Single changes to a minibinder against a Bacillus HEAT repeat protein

The target is a HEAT repeat domain-containing protein from the Bacillus cereus group.

Target sequence: MEELKKRLVSTNIIERDKAIEEIIKSDLLSLRGELINIIEHGPTYAKVGAAKAFSQIATEEDIDTLKRILKMKSWHIRVEAIHGIYKVCGADSAEELTPLLKDKAYGVRVEVEKILNQLAQEKYPLK

Starting binder sequence: NEDEPSEEETDEEFLALYEGETDPRVVAAIKRLLARRKAAGPKGAKRQQYLMYQEARRIIAELRRQ

Co-folded model of the target and the binder:
Amino acid sequence: MEELKKRLVSTNIIERDKAIEEIIKSDLLSLRGELINIIEHGPTYAKVGAAKAFSQIATEEDIDTLKRILKMKSWHIRVEAIHGIYKVCGADSAEELTPLLKDKAYGVRVEVEKILNQLAQEKYPLK
Amino acid sequence: NEDEPSEEETDEEFLALYEGETDPRVVAAIKRLLARRKAAGPKGAKRQQYLMYQEARRIIAELRRQ
């Protein structure tokens, strides 16, 4: 556990990515607090990866945190939160994500459009 | 879509994502991508920011598997 915390803030991005994948694959919910701490207070180079890991292990109890992350300055972090909200809320994510079609960042608008198109295709299955 | 976005990622902000990186394969890839963004000029910058990040993630994932 303490080794994963150190690897999450390594200056070596390959080492960080391996730690992130371990957290996601093993669904390590015990690291939720450390991931939030990195997102909010950690070094800039580590924040996006921590946001990815947090979003991919997130559950319904994390929705308020994901909504807070959606308002962060970095468009990279906002994109990871978008993926987290989609994972947690499924079809219900459309209400939260639709305003982001007007996000200031091009990358955010592209990713939100992809998700909303996926939801539109899923919403009306044949009976 | 036709919004007037005010948020632009500077070269310094892009490089901050890789601060302290010493792996020469990663460093070379980041330098190449930044040079491509500069060559694209101001009209291409927003699209290039998105594409650069996607390409950087792809390269890093490939290096991770080696």

Every structure and binding outcome here comes from computation rather than experiment.

1. What does Y18F do in the binder's first helix? Result: it is expected to enhance affinity. Both rings rest against target I13, so removing the hydroxyl may simply give a better match to that nonpolar side chain. Elsewhere, binder S6 gains a hydrogen bond to the backbone of target Y106. This variant becomes the working design.

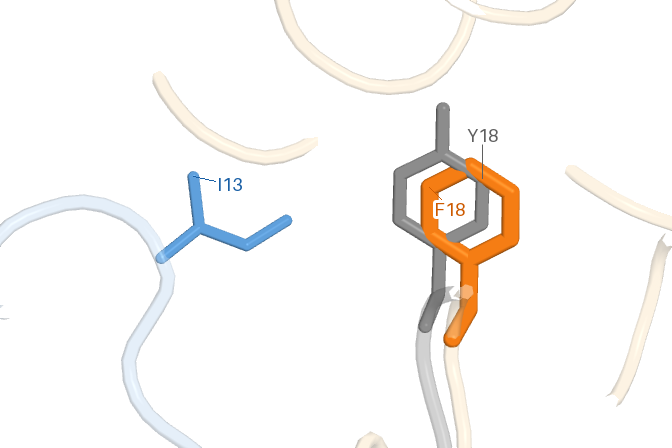
Y18F beside target I13, with the old side chain in gray, the new one in orange and the target in blue. Throughout, dashed lines are the polar contacts of just the one model drawn; the discussion ignores those that don't recur across predictions.

2. How does E21T fare in the loop after the binder's first helix? Result: it ranks lower than the working design. The glutamate only grazes target T11 and I13, whereas threonine settles against I13. However, the pose shifts, and binder P5 and S6 lose their hydrogen bonds to target R109 and Y106, which may outweigh the local gain.

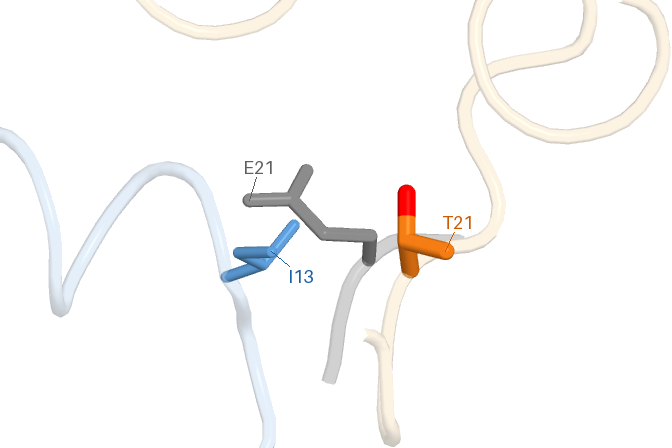
E21T near target I13, with the old binder laid onto the new pose.

3. What follows from L17V in the binder's first helix? Result: the variant is far less likely to bind, by the model. Leucine lies against target H76, but with valine no reliable binding arrangement emerges. Although also nonpolar, valine is shorter and less suited to a helix, so reach or helix stability may be at stake.

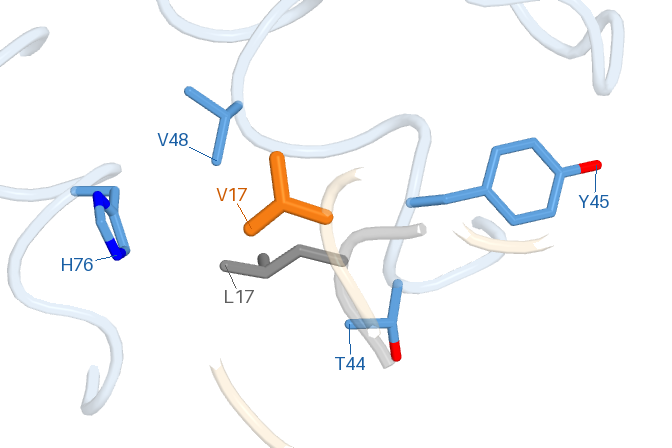
L17V with target T44, Y45, V48 and H76.

4. What if the binder's third helix carries Y53R? Result: the modelled interface deteriorates. Tyrosine contacts target V48 and H76, while arginine touches target W75, H76 and V79 and forms a salt bridge with E80. The new charge pair apparently cannot make up for losing the ring and the contacts of binder S6 and A16.

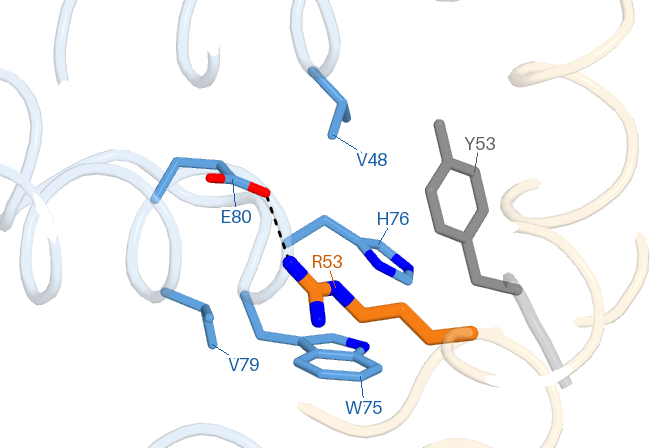
Y53R among target V48, W75, H76, V79 and E80.

5. What is the effect of E9M in the binder's opening loop? Result: it is computed to be strongly unfavorable. Glutamate hydrogen-bonds to target W75 and H76, and the methionine variant cannot be placed on the target with confidence. Methionine has no carboxylate to accept such bonds, which suggests that they help anchor the loop at this stage.

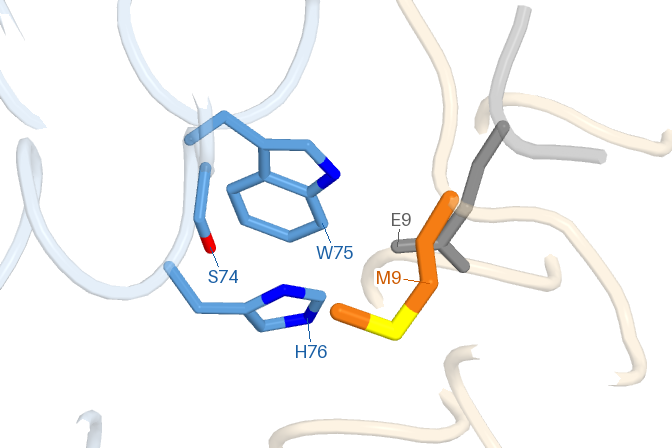
E9M alongside target S74, W75 and H76.

6. How does K46W, in the binder's third helix, compare? Result: it is expected to reduce affinity. Lysine and tryptophan both lean on target Y106, so the larger side chain brings no new partner. The contacts alone do not explain the decline.

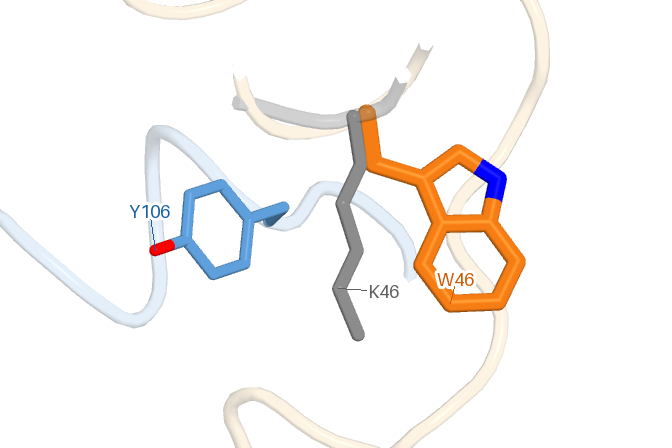
K46W next to target Y106.

7. What happens with N1Q at the binder's amino terminus? Result: the variant ranks lower. Asparagine brushes target Y106, R109 and E113, whereas glutamine finds no lasting partner. Binder S6 also loses its hold on target Y106, so the slightly longer side chain may unsettle the nearby loop.

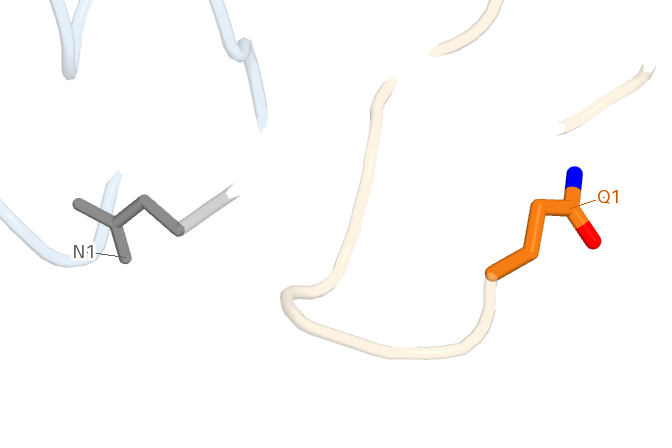
N1Q with the old binder overlaid on the new pose and no target residue near enough to draw.

8. What does Y53A do in the binder's third helix? Result: the change is computed to be unfavorable. Alanine touches target W75 but gives up the tyrosine's contacts with target V48 and H76. Since arginine also falls short, an aromatic ring seems to fit this patch better than either a small or a long, charged side chain.

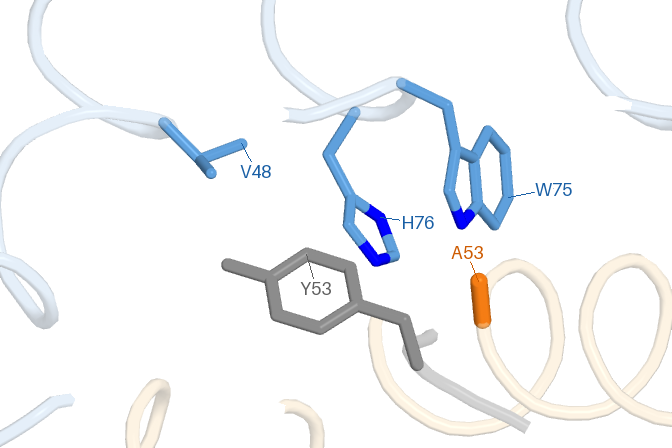
Y53A with target V48, W75 and H76.

9. What comes of K46S in the same helix? Result: the modelled interface improves. Where lysine rests against target Y106, serine hydrogen-bonds to that residue's backbone. Binder G20, V26 and R47 gain contacts, although the opening loop loses some. Given the tryptophan result, a small polar group may allow a closer fit here. K46S joins Y18F in the working design.

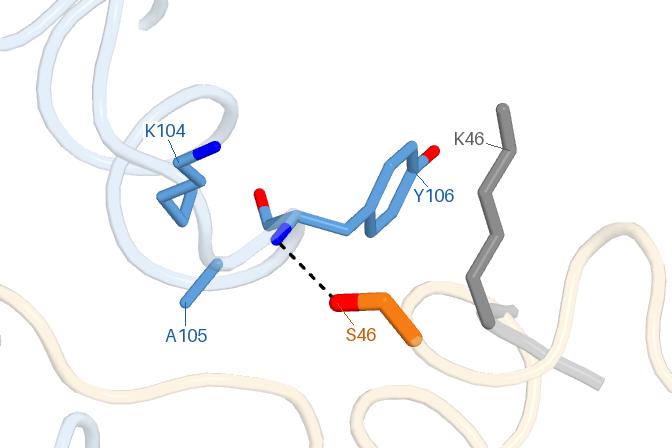
K46S beside target K104, A105 and Y106.

10. How does V26Y fare in the binder's second helix? Result: it ranks far lower. Valine touches target I13, while tyrosine makes no consistent target contact, and the hydrogen bond from binder G20 to target T11 is among other losses. The ring is plausibly too large for the space that valine fills.

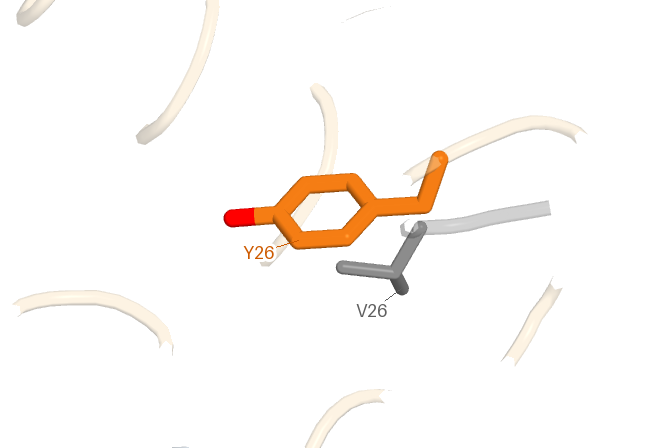
V26Y with the old binder superimposed on the new pose and no target residue within drawing distance.

11. What about R25G, also in the binder's second helix? Result: it is expected to reduce affinity sharply. Arginine only skims target I14, and glycine has no stable partner. Binder G20 also loses its bond to target T11. These losses seem small for so large a drop, so glycine's flexibility may be weakening the helix.

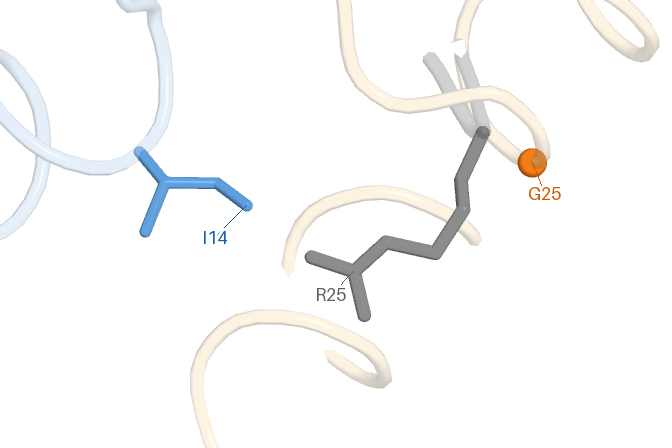
R25G near target I14.

12. What does L17S do in the binder's first helix? Result: by the model, binding becomes much less likely. Leucine's contact with target H76 gives way to a complex with no dependable pose. Serine is small and polar, and its result alongside valine's suggests that this position needs leucine's size and shape as well as its nonpolar character.

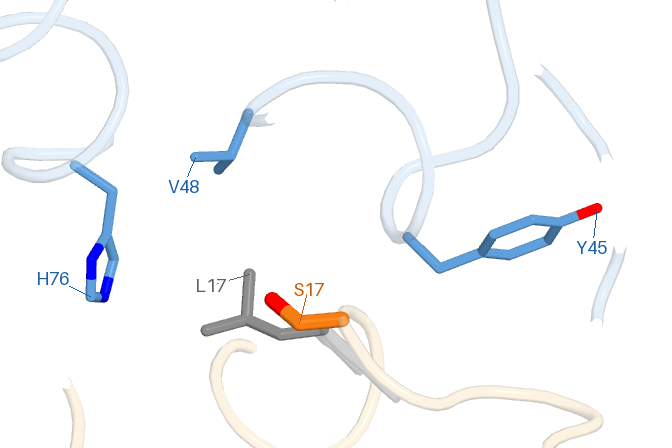
L17S with target Y45, V48 and H76.

13. How does the binder's loop between the first two helices respond to E21L? Result: the modelled interface deteriorates greatly. In the current working design, glutamate hydrogen-bonds to the backbone of target I13. Leucine merely rests on I13, and binder V26 and I60 lose touch with it. As with threonine, nonpolar contact from this position appears to disturb the wider fit.

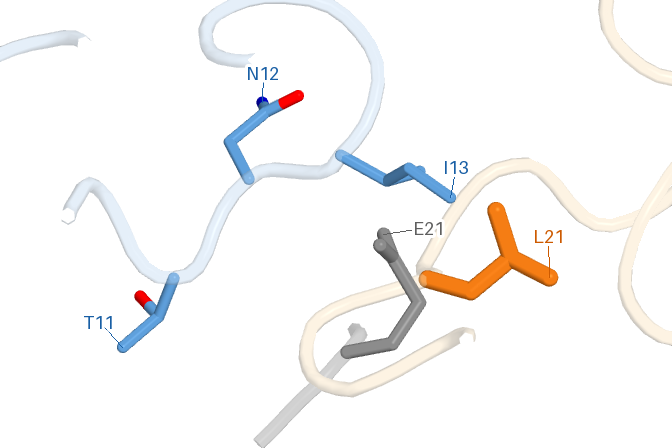
E21L beside target T11, N12 and I13.

14. What is the effect of E13S in the binder's first helix? Result: it is expected to enhance affinity greatly. Glutamate makes only glancing contact with target K73, and serine has no steady partner. The opening loop changes its contacts, however: binder S6 meets target K104, binder E8 engages target K73 and W75, and binder E9 releases target W75 and H76. The benefit may therefore be indirect, with less bulk or charge letting this acidic loop settle. E13S is carried forward.

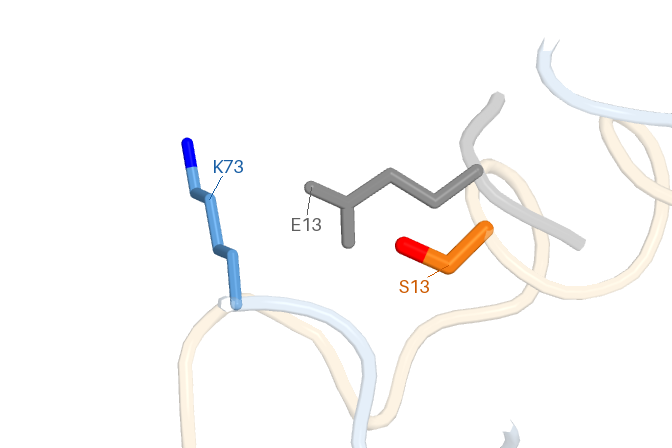
E13S near target K73.

15. What happens with E8Q in the binder's opening loop? Result: it ranks about level with the working design. Glutamine keeps the contacts with target K73 and S74, though the backbone hydrogen bond to target W75 is absent. Neither that bond nor the negative charge seems essential, and the change is not kept.

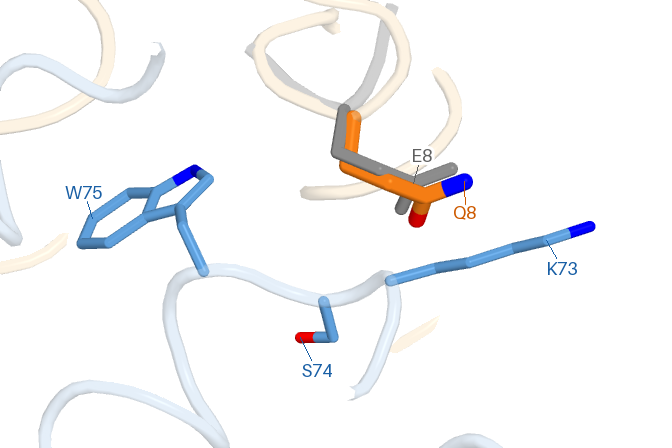
E8Q with target K73, S74 and W75.

16. How does R47A fare in the binder's third helix? Result: predicted affinity is essentially unchanged. Alanine touches target Y106 as arginine does, suggesting that the long, charged end adds little. Meanwhile, binder R57 switches its salt bridge from target D17 to E80. The working design retains R47.

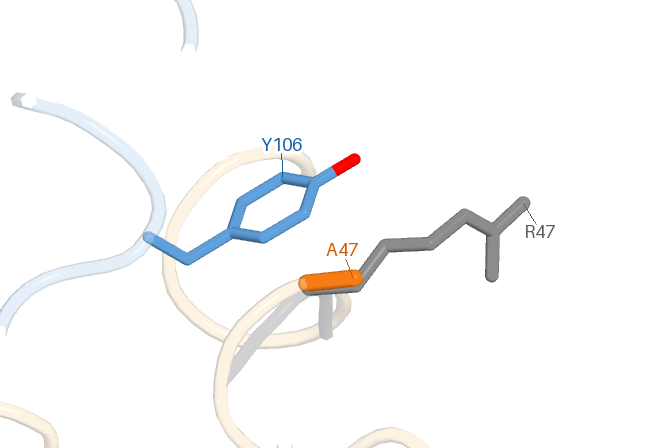
R47A next to target Y106.

17. What does E8D do in the binder's opening loop? Result: it is computed to be roughly neutral. The shorter aspartate keeps contact with target K73 and the backbone bond to target W75, and adds a bond to that residue's backbone. Losing contact with target S74, along with binder G20's bond to target T11, may offset this. Binder E8 stays.

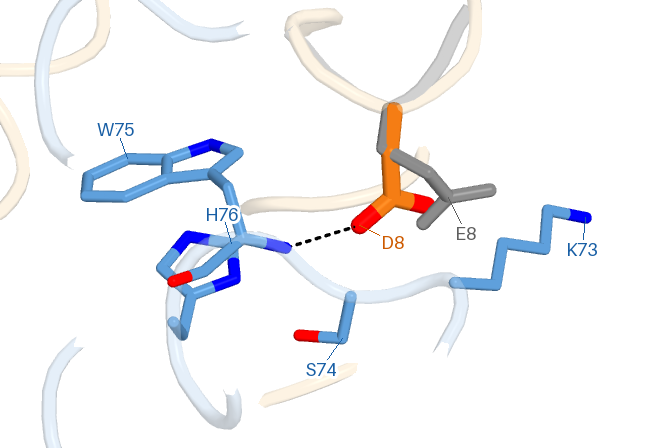
E8D among target K73, S74, W75 and H76.

18. What follows from Y50H in the binder's third helix? Result: the variant is about as likely to bind, by the model. Tyrosine contacts target W75, Y106, G107 and V110 and hydrogen-bonds to E111 and K114. Histidine retains only target Y106 and G107, while binder E19 gains contact with target Y45. The tyrosine's extra interactions may be worth less than they appear. The change is not adopted.

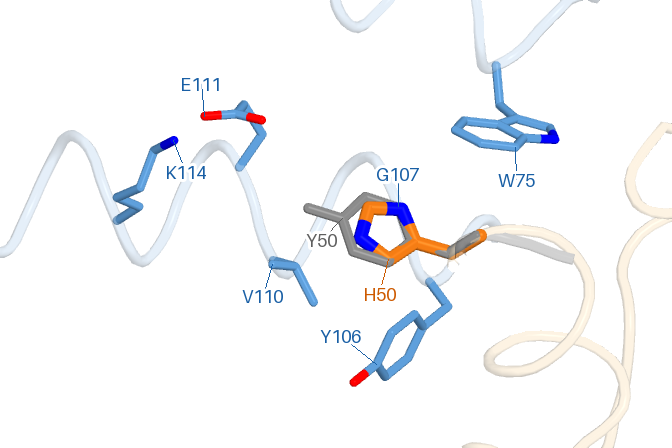
Y50H with target W75, Y106, G107, V110, E111 and K114.

19. What if the same helix carries R57Q? Result: the ranking hardly moves. Arginine's salt bridge with target D17 disappears, and glutamine finds no regular partner. Binder V26 and L63 gain contact with target I14, which may compensate, or the bridge may contribute little to begin with. The working design stays as it is.

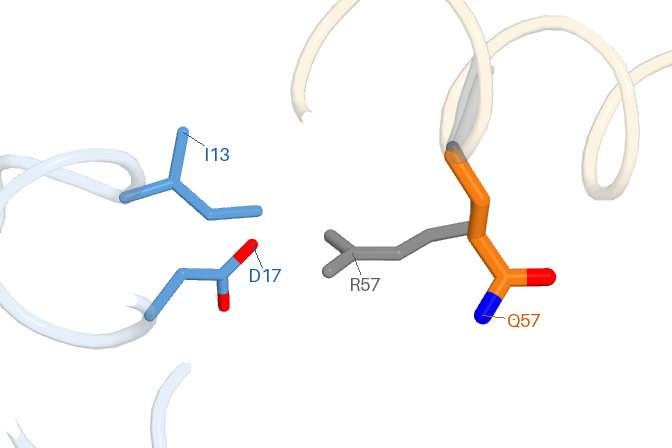
R57Q near target I13 and D17.

The best design overall is variant 14, which combines E13S, Y18F and K46S. It ranks far higher than the starting binder, and its interface is predicted with confidence.

Final binder sequence: NEDEPSEEETDESFLALFEGETDPRVVAAIKRLLARRKAAGPKGASRQQYLMYQEARRIIAELRRQ

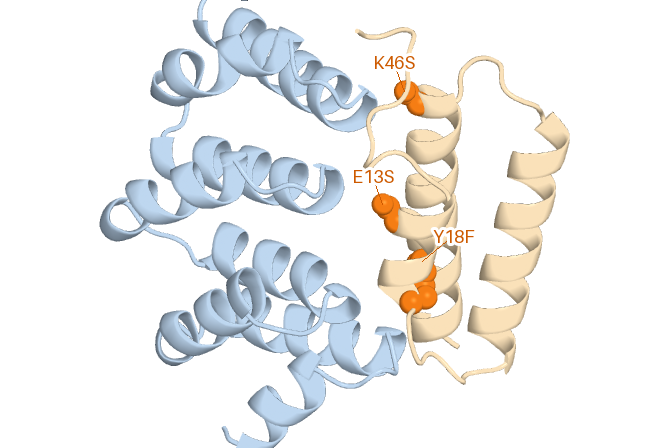
The final complex, with the target in pale blue, the binder in pale orange and the changed side chains as orange spheres.

What does this target want from a binder? The predictions favor well-fitted nonpolar contact at two patches. Target I13 takes phenylalanine at binder position 18 and a compact valine at 26, with binder E21 bonding to its backbone. The patch around target W75 and H76 takes leucine at binder position 17 and tyrosine at 53.

Around these patches, the predictions favor small serines at binder position 46, beside target Y106, and at 13, where the benefit seems indirect. They also prefer glutamate to methionine at binder position 9, although that comparison precedes the loop's change of partners. Binder positions 8, 47, 50 and 57 touch the target but tolerate the replacements tried.

The predictions argue against shortening binder L17, removing the ring at 53, placing large aromatics at 26 or 46, trading E21 for threonine or leucine, and putting glycine in the helix at 25.